Mutational analysis of a nanobody designed against a RelE/ParE family toxin

An aspartate on a helix of the target offered its carboxylate to the second hypervariable loop (CDR2) of the starting nanobody. The rest of the site comprised a partly hydrophobic helical surface and a strand near the N terminus, with charged residues along their margins. The target was a bacterial RelE/ParE family toxin from a type II toxin-antitoxin system. All structures and binding outcomes described here were computed, and none was measured in an experiment.

The target sequence was: MYKLVVTELAHQDLDSIISYIAIQLANPTAASDFLYEVDKCYSYLKSNPEMYSKCNYSRLEKEDYHKAVIKNYILVYKVDESNKTVIVLRFFYGAREYAKLL

The starting nanobody sequence was: QVQLVESGGGMVQPGGSLRLSCAASGFDFLIYYMSWVRRAPGKGPEWVSTISPFRGETSYADSVKGRFTISRDNAKNTLYLQMNSLKPEDTALYYCARDLGDGDLDYIDHWGQGTQVTVSS

The predicted pose of the binder on its target:
């Protein structure tokens, strides 16, 4: 079982996404559904952090970053094997925002 | 501004019960892991319990498992700790904590001021 850390920047990304869905799209049910799936994803990462694909951009792949797809969003994380810790780094909307890591 | 305000501490006899509350404000409570941490006199912080952001999955230190129950009310931005079958070794200052990890003291980024729990005959 791995430890899980969600960075402050990842929390900011998540808060922005939730606010967008609940407020701008006026869909609090979809925001709740998304959070439910995020929490499920956290549990999967603690159990098996290698379950999801590595990022396929060359710089991110070299840094051994991983991605998980949750609805239309991408969760980016890395695995610190020496400390048995999964570190959730960012949430992005789709591939276009994800490319901004470069 | 992140604020965490604990309440519900007090003096109780061994075998008694207390319920701690933590009012959270200044952040989106529902997306964070939340933890209870205690500090006994002359000792360092000891992790007690953690609850996940939305689904409310819980974990407990072995020393409190079966006696303490963590819960959250996301509509009220409030964290709870129900403490049953209290023992003298549970005497401590109890802190509500916003946890960037899932029960990792090194990743707690905000602490409340604490509420004192004293278990004595």
């Amino acid at each position: 079982m791995y430890k899980l850390v969600v960075t402050e920047l990842a929390h900011q990304d998540l808060d922005s996404i939730i606010s967008y869905i609940a407020i701008q799209l006026a869909n609090p049910t979809a925001a709740s559904d998304f959070l439910y799936e995020v929490d499920k994803c956290y549990s999967y990462l603690k159990s098996n952090p290698e379950m999801y694909s590595k990022c396929n951009y060359s710089r991110l792949e070299k840094e051994d970053y991983h991605k998980a797809v949750i609805k239309n969003y991408i969760l980016v994380y890395k695995v610190d094997e020496s400390n048995k810790t999964v570190i959730v780094l960012r949430f992005f909307y789709g591939a276009r925002e994800y490319a901004k890591l470069l | 501004q992140v604020q965490l305000v604990e309440s519900g501490g007090g003096m109780v006899q061994p075998g008694g019960s207390l319920r701690l509350s933590c009012a959270a404000s200044g952040f989106d409570f529902l997306i964070y892991y939340m933890s209870w941490v205690r500090r006994a006199p002359g000792k360092g912080p000891e992790w007690v319990s953690t609850i996940s952001p939305f689904r409310g999955e819980t974990s407990y230190a072995d020393s409190v498992k079966g006696r303490f129950t963590i819960s959250r009310d996301n509509a009220k931005n409030t964290l709870y700790l129900q403490m049953n079958s209290l023992k003298p070794e549970d005497t401590a200052l109890y802190y509500c904590a916003r946890d960037l990890g899932d029960g990792d003291l090194d990743y707690i980024d905000h602490w409340g001021q604490g509420t004192q729990v004293t278990v004595s005959s």

Residues were numbered sequentially along each chain, without an antibody numbering scheme. In the starting model, the binder's CDR1 lay against target H11, L14, D15 and L35, its CDR2 gathered around the aspartate, D39, and its CDR3 paired with the target strand at L4 and V6. Each variant was made from and compared with the current lead, meaning the best design up to that point.

The variant S52H/G56A/D109R was computed to be unfavorable. In the starting design, binder S52 hydrogen-bonded to target D39, binder G56 only grazed that residue, and D109 in CDR3 sat near the like charge of target E8. The variant could not be placed on the target with confidence. Larger side chains may have crowded D39 and outweighed any benefit of the charge reversal, but the individual effects could not be separated.

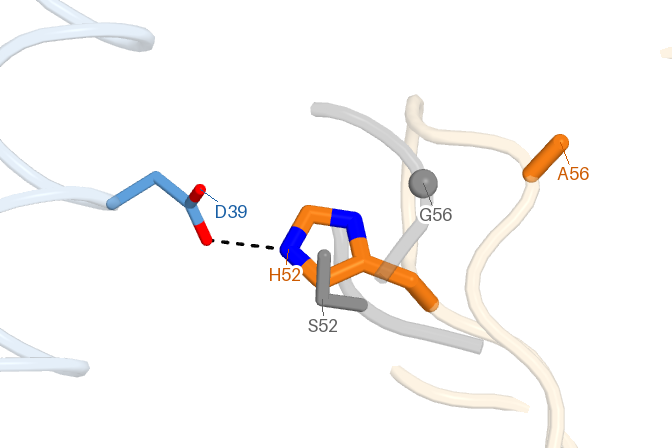
Binder mutations S52H and G56A beside target D39, with old side chains in gray, new ones in orange and target residues in blue. In every panel, a dashed line is a polar contact in that particular model; a bond that most other predictions lack is treated as absent in the text.

With R55K in CDR2, predicted affinity decreased. The arginine had rested against target Y36, D39 and K40, formed a salt bridge and backbone-mediated hydrogen bonds with D39, and hydrogen-bonded to S43. No reliable pose emerged for the lysine variant. Because lysine retained the positive charge, the result suggested that the reach or hydrogen-bonding capacity of the guanidinium group mattered in the starting design.

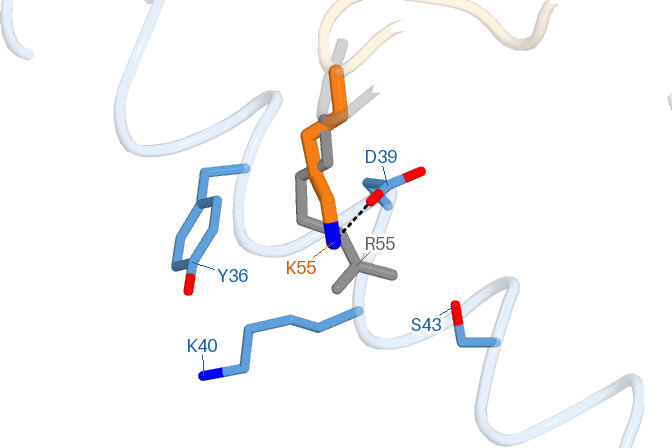
Binder mutation R55K with target Y36, D39, K40 and S43.

The combination Y33F/E57S/Y107F was disfavored by the calculation. Binder Y33 had lain against target L4 and Y42, binder E57 had hydrogen-bonded to target S43, and binder Y107 had covered target V5. The mutations kept both aromatic rings but removed their hydroxyl groups and shortened residue 57. The resulting pose was uncertain, and the loss could not be assigned to any one change.

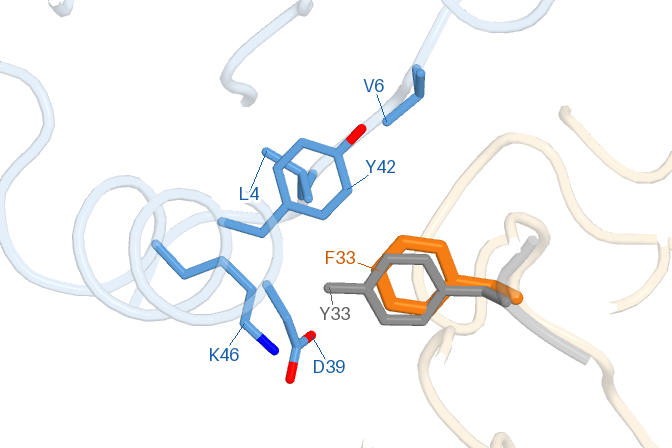
Binder mutation Y33F with target L4, V6, D39, Y42 and K46.

For G56S/E57D/G101S, the predicted effect was positive, and this variant became the current lead. Where glycine had scarcely reached target D39, binder S56 hydrogen-bonded to it through both backbone and side chain. Binder D57 exchanged the glutamate's hydrogen bond to target S43 for a salt bridge with target K46. In CDR3, S101 settled against target V5, which the glycine had only brushed.

Neighboring contacts shifted as well. Binder F54 gained a backbone hydrogen bond to target D39, and binder D102 and D104 gained packing against target K46 and K3, respectively. Binder I31 lost contact with target L35, and binder R55 no longer packed against target Y36 or D39. Fuller hydrogen bonding around the D39 carboxylate was a plausible source of the gain, although none of the mutations was tested alone.

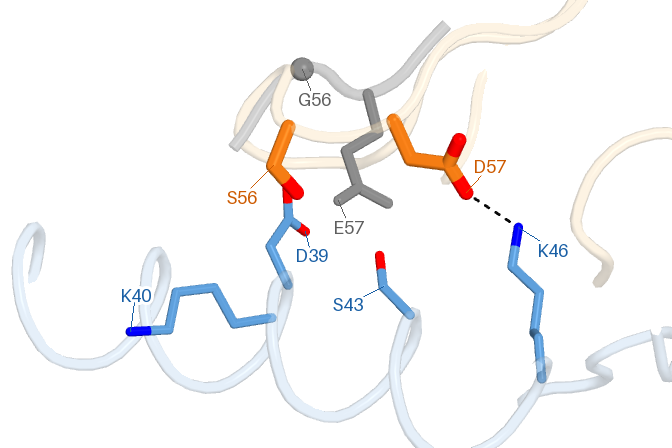
Binder mutations G56S and E57D with target D39, K40, S43 and K46, the earlier binder superimposed on the variant's pose.

In CDR1, I31N was predicted to be very harmful. The isoleucine had fitted against H11, L14 and D15 on a target helix, whereas the asparagine variant had no dependable binding geometry. The two side chains were broadly similar in size, so the likely cause was the placement of a polar amide on a surface better suited to hydrocarbon.

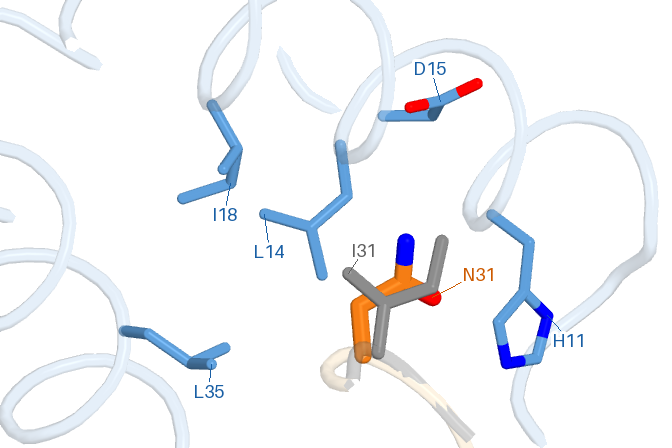
Binder mutation I31N with target H11, L14, D15, I18 and L35.

At the same position, I31L was computed to be unfavorable. Leucine kept the contacts with target L14 and D15 and reached L35, but it lost H11, and binder D28 no longer packed against target D15. Hydrophobicity and volume alone therefore appeared insufficient, and the branching of isoleucine close to the backbone probably fitted this surface better.

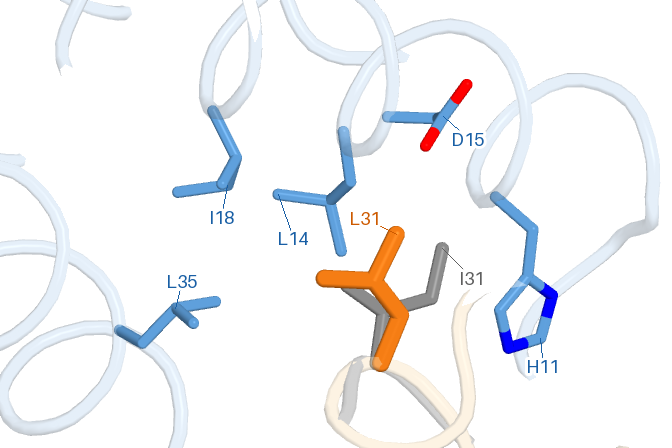
Binder mutation I31L with target H11, L14, D15, I18 and L35.

The calculation disfavored F54W in CDR2. Phenylalanine had lain across target L35, Y36 and D39, with its backbone hydrogen-bonded to D39. Tryptophan preserved all of these interactions and also touched target S32. The contacts thus did not explain the result, although they showed that covering more of the target need not improve a prediction.

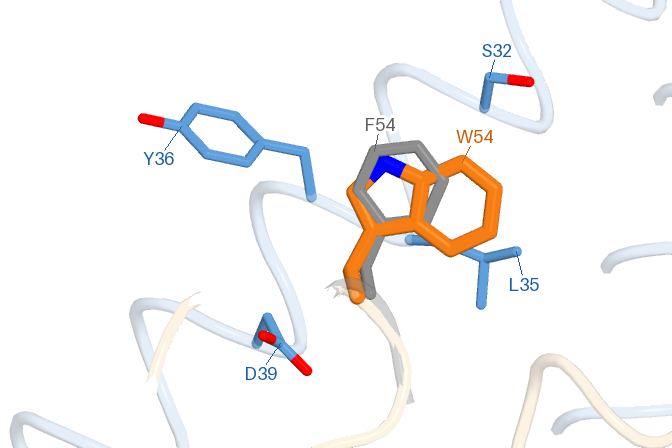
Binder mutation F54W with target S32, L35, Y36 and D39.

With Y32S in CDR1, predicted affinity decreased sharply. The tyrosine had leaned on target H11, and after its replacement the complex could not be modelled with confidence. Serine retained a hydroxyl group but had neither the reach nor the flat face of the ring, which suggested that aromatic packing against the histidine helped to seat the loop.

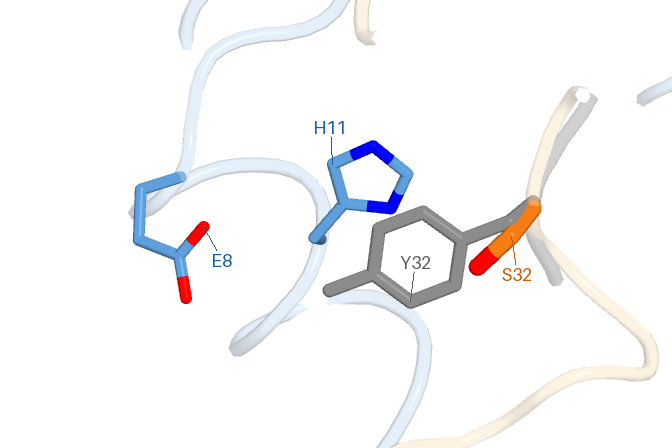
Binder mutation Y32S with target E8 and H11.

The variant S56M/D102F/D109L had a strongly negative predicted effect. In the current lead, binder S56 hydrogen-bonded to target D39, while binder D102 hydrogen-bonded to the backbone of target L4 and formed a salt bridge with target K46. Nonpolar side chains replaced both, and no trustworthy pose was found. Any relief from removing the charge of binder D109 near target E8 was evidently too small to compensate.

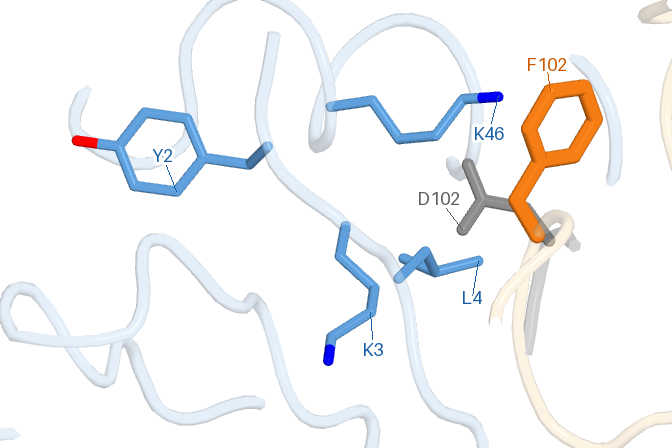
Binder mutation D102F with target Y2, K3, L4 and K46, the variant superimposed on the earlier design's pose.

The combination I31Y/Y32Q/L100M was computed to be highly unfavorable. Binder I31 and Y32 had together covered the target helix around H11, and binder L100 had paired its backbone with target V6 while resting against target E8. The variant's placement was unresolved. Disruption of the CDR1 packing would have agreed with the earlier single mutations, but a contribution from the methionine could not be excluded.

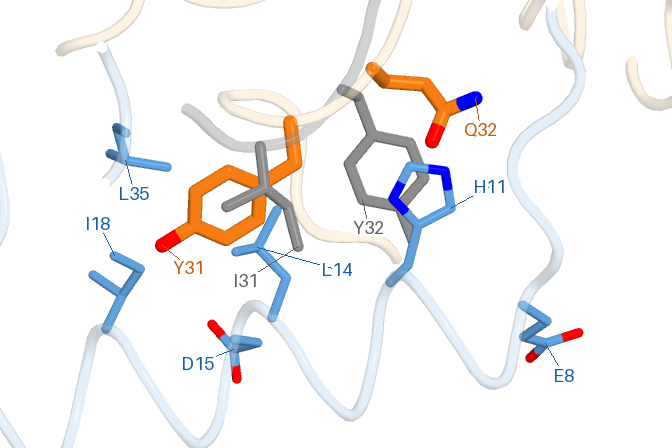
Binder mutations I31Y and Y32Q with target E8, H11, L14, D15, I18 and L35.

The variant D28V/I31R/S56G was strongly disfavored by the calculation. It removed the binder's acidic D28 from beside target D15, put a long, charged side chain where isoleucine had met target H11, L14 and D15, and deleted the serine hydroxyl that bonded to target D39. No convincing pose remained. The changes at binder positions 31 and 56 were plausible causes, and the effect of the valine itself remained unknown.

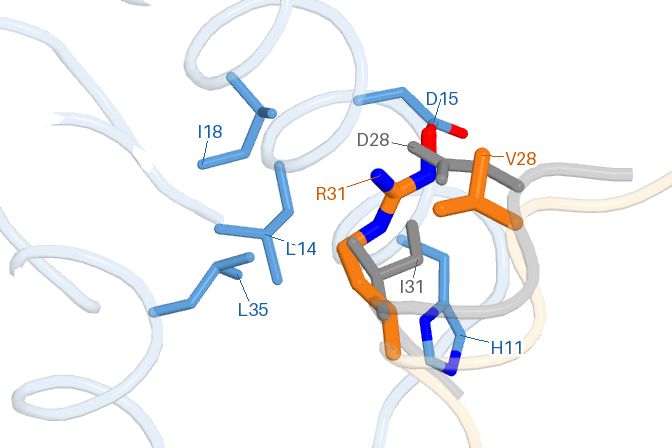
Binder mutations I31R and D28V with target H11, L14, D15, I18 and L35.

On its own, D102F in CDR3 was predicted to be very harmful. The aspartate had linked two parts of the target, hydrogen-bonding to the strand at L4 and pairing with K46 on the helix, while packing against both. Phenylalanine offered neither charge nor side-chain hydrogen bonds, and the variant could not be reliably positioned. This mutation was therefore sufficient for a large predicted loss, without S56M or D109L.

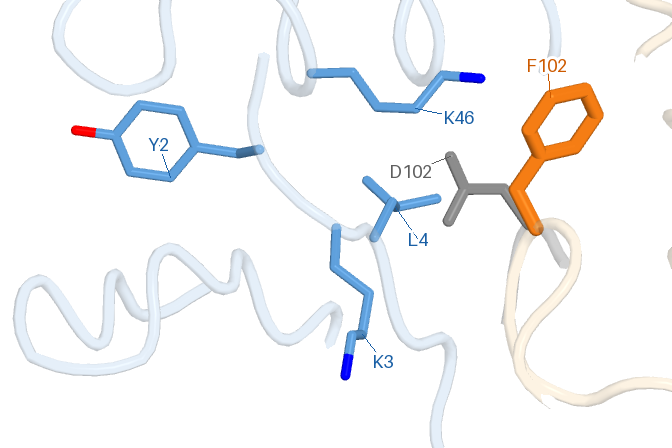
Binder mutation D102F with target Y2, K3, L4 and K46.

The predicted effect of I31V was negative. Valine kept the contact with target L14 but no longer reached H11 or D15. It shared the branching of isoleucine and was shorter by one carbon, so together with the leucine variant it suggested that this CDR1 position depended on both length and shape.

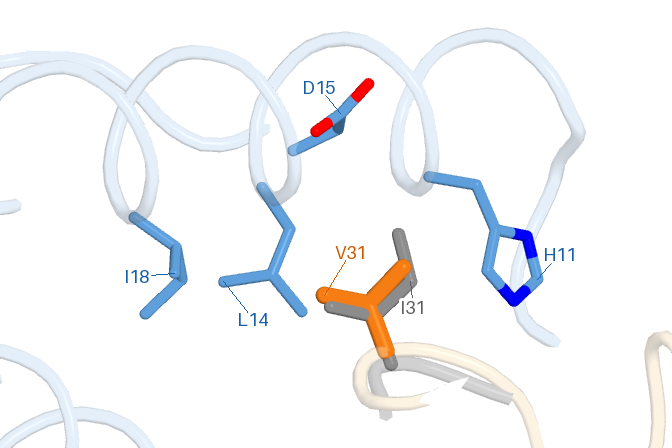
Binder mutation I31V with target H11, L14, D15 and I18.

When D102P was introduced, predicted affinity decreased greatly. Proline lacked the carboxylate that had paired with target K46, as well as the amide hydrogen available for backbone pairing with target L4. Its ring may also have distorted CDR3, although the model was too uncertain to show this.

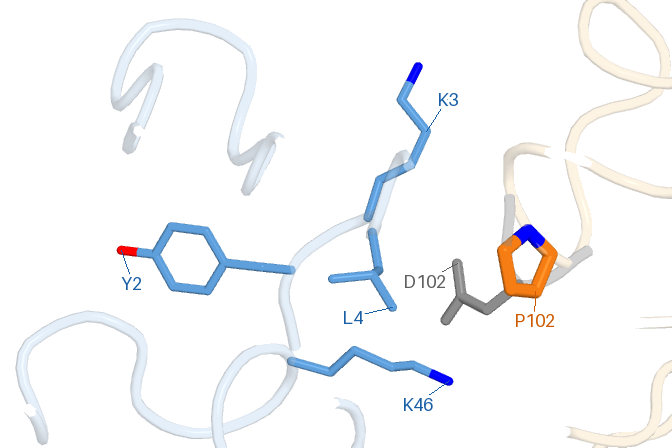
Binder mutation D102P with target Y2, K3, L4 and K46.

The mutation D102L was computed to be highly unfavorable. Leucine was closer to aspartate in shape and had an ordinary backbone, yet it too gave no credible pose. Since aromatic, cyclic and aliphatic replacements all fared badly, the simplest inference was that the carboxylate itself was needed beside target L4 and K46.

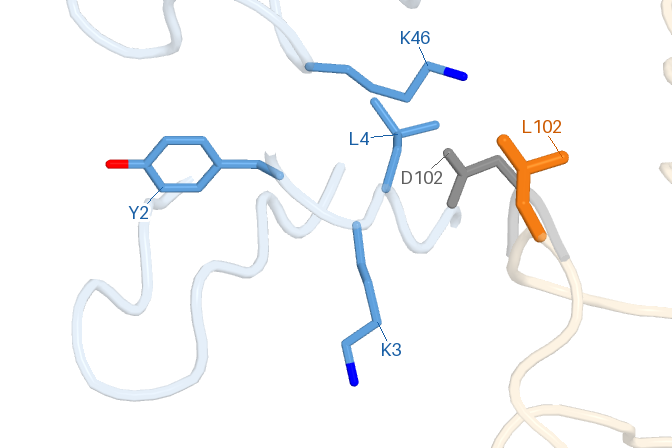
Binder mutation D102L with target Y2, K3, L4 and K46.

Elsewhere in CDR3, D106E was favored by the calculation and was carried into the current lead. Neither the aspartate nor the longer glutamate made a persistent contact with the target, and the charge was unchanged. The contacts offered no explanation for the gain.

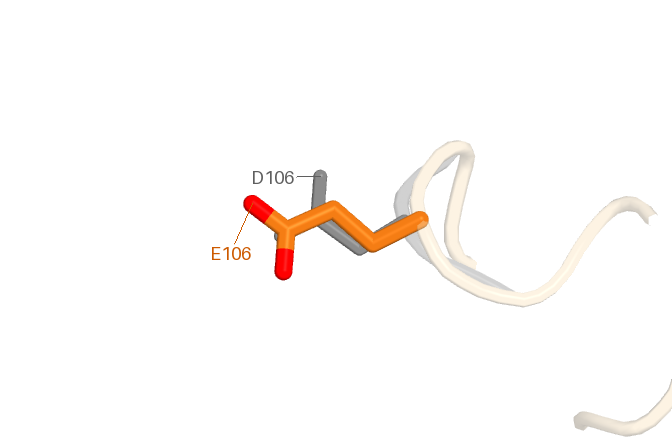
Binder mutation D106E, with no target residue near enough to be drawn.

In CDR1, D28L was predicted to be helpful and was also retained. The aspartate had pressed against target D15, bringing negative charges together. Leucine kept that packing without the charge and extended it to target I18. Binder I31 also regained its contact with target L35, while binder S56 lost packing against target D39 but kept its hydrogen bonds. Relief of repulsion and added hydrophobic contact probably both contributed.

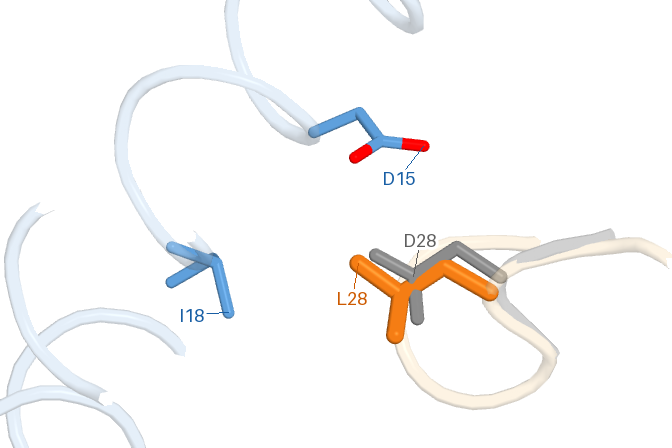
Binder mutation D28L with target D15 and I18.

The best design overall therefore carried D28L/G56S/E57D/G101S/D106E. It was strongly favored by the calculation over the starting nanobody, and its interface was predicted with confidence.

Its sequence was: QVQLVESGGGMVQPGGSLRLSCAASGFLFLIYYMSWVRRAPGKGPEWVSTISPFRSDTSYADSVKGRFTISRDNAKNTLYLQMNSLKPEDTALYYCARDLSDGDLEYIDHWGQGTQVTVSS

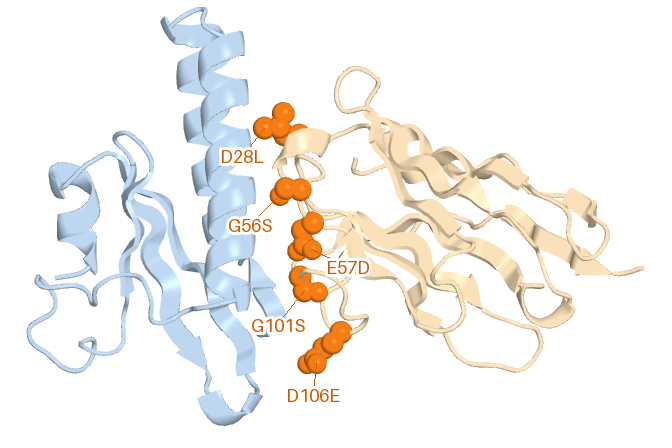
The whole final complex, with the target in pale blue, the binder in pale orange and side chains that differ from the start as orange spheres.

Taken together, the predictions favored closely fitted nonpolar and aromatic side chains on the target's helical surface. These were leucine at binder position 28 against target D15 and I18, isoleucine at 31 against target H11, L14, D15 and L35, tyrosine at 32 against target H11, and phenylalanine at 54 over target L35 and Y36. Around target D39, the favored design used small hydrogen-bond donors, binder S52 and S56, supported by the CDR2 backbone. Arginine was preferred to lysine at binder position 55 in the starting design, although only its backbone bond to D39 persisted in the final model. Along the target strand, binder L100 and D102 paired with the backbone of V6 and L4. Complementary charges completed the interface, with binder D57 and D102 meeting target K46, binder D104 meeting target K3 and binder R98 meeting target E8, though R98 and D104 were never varied.

The predictions argued most strongly against a nonpolar replacement for binder D102, a polar residue at position 31 and loss of the ring at position 32. They also disfavored reshaping or shortening binder I31, enlarging binder F54 and leaving an acidic side chain at position 28 beside target D15.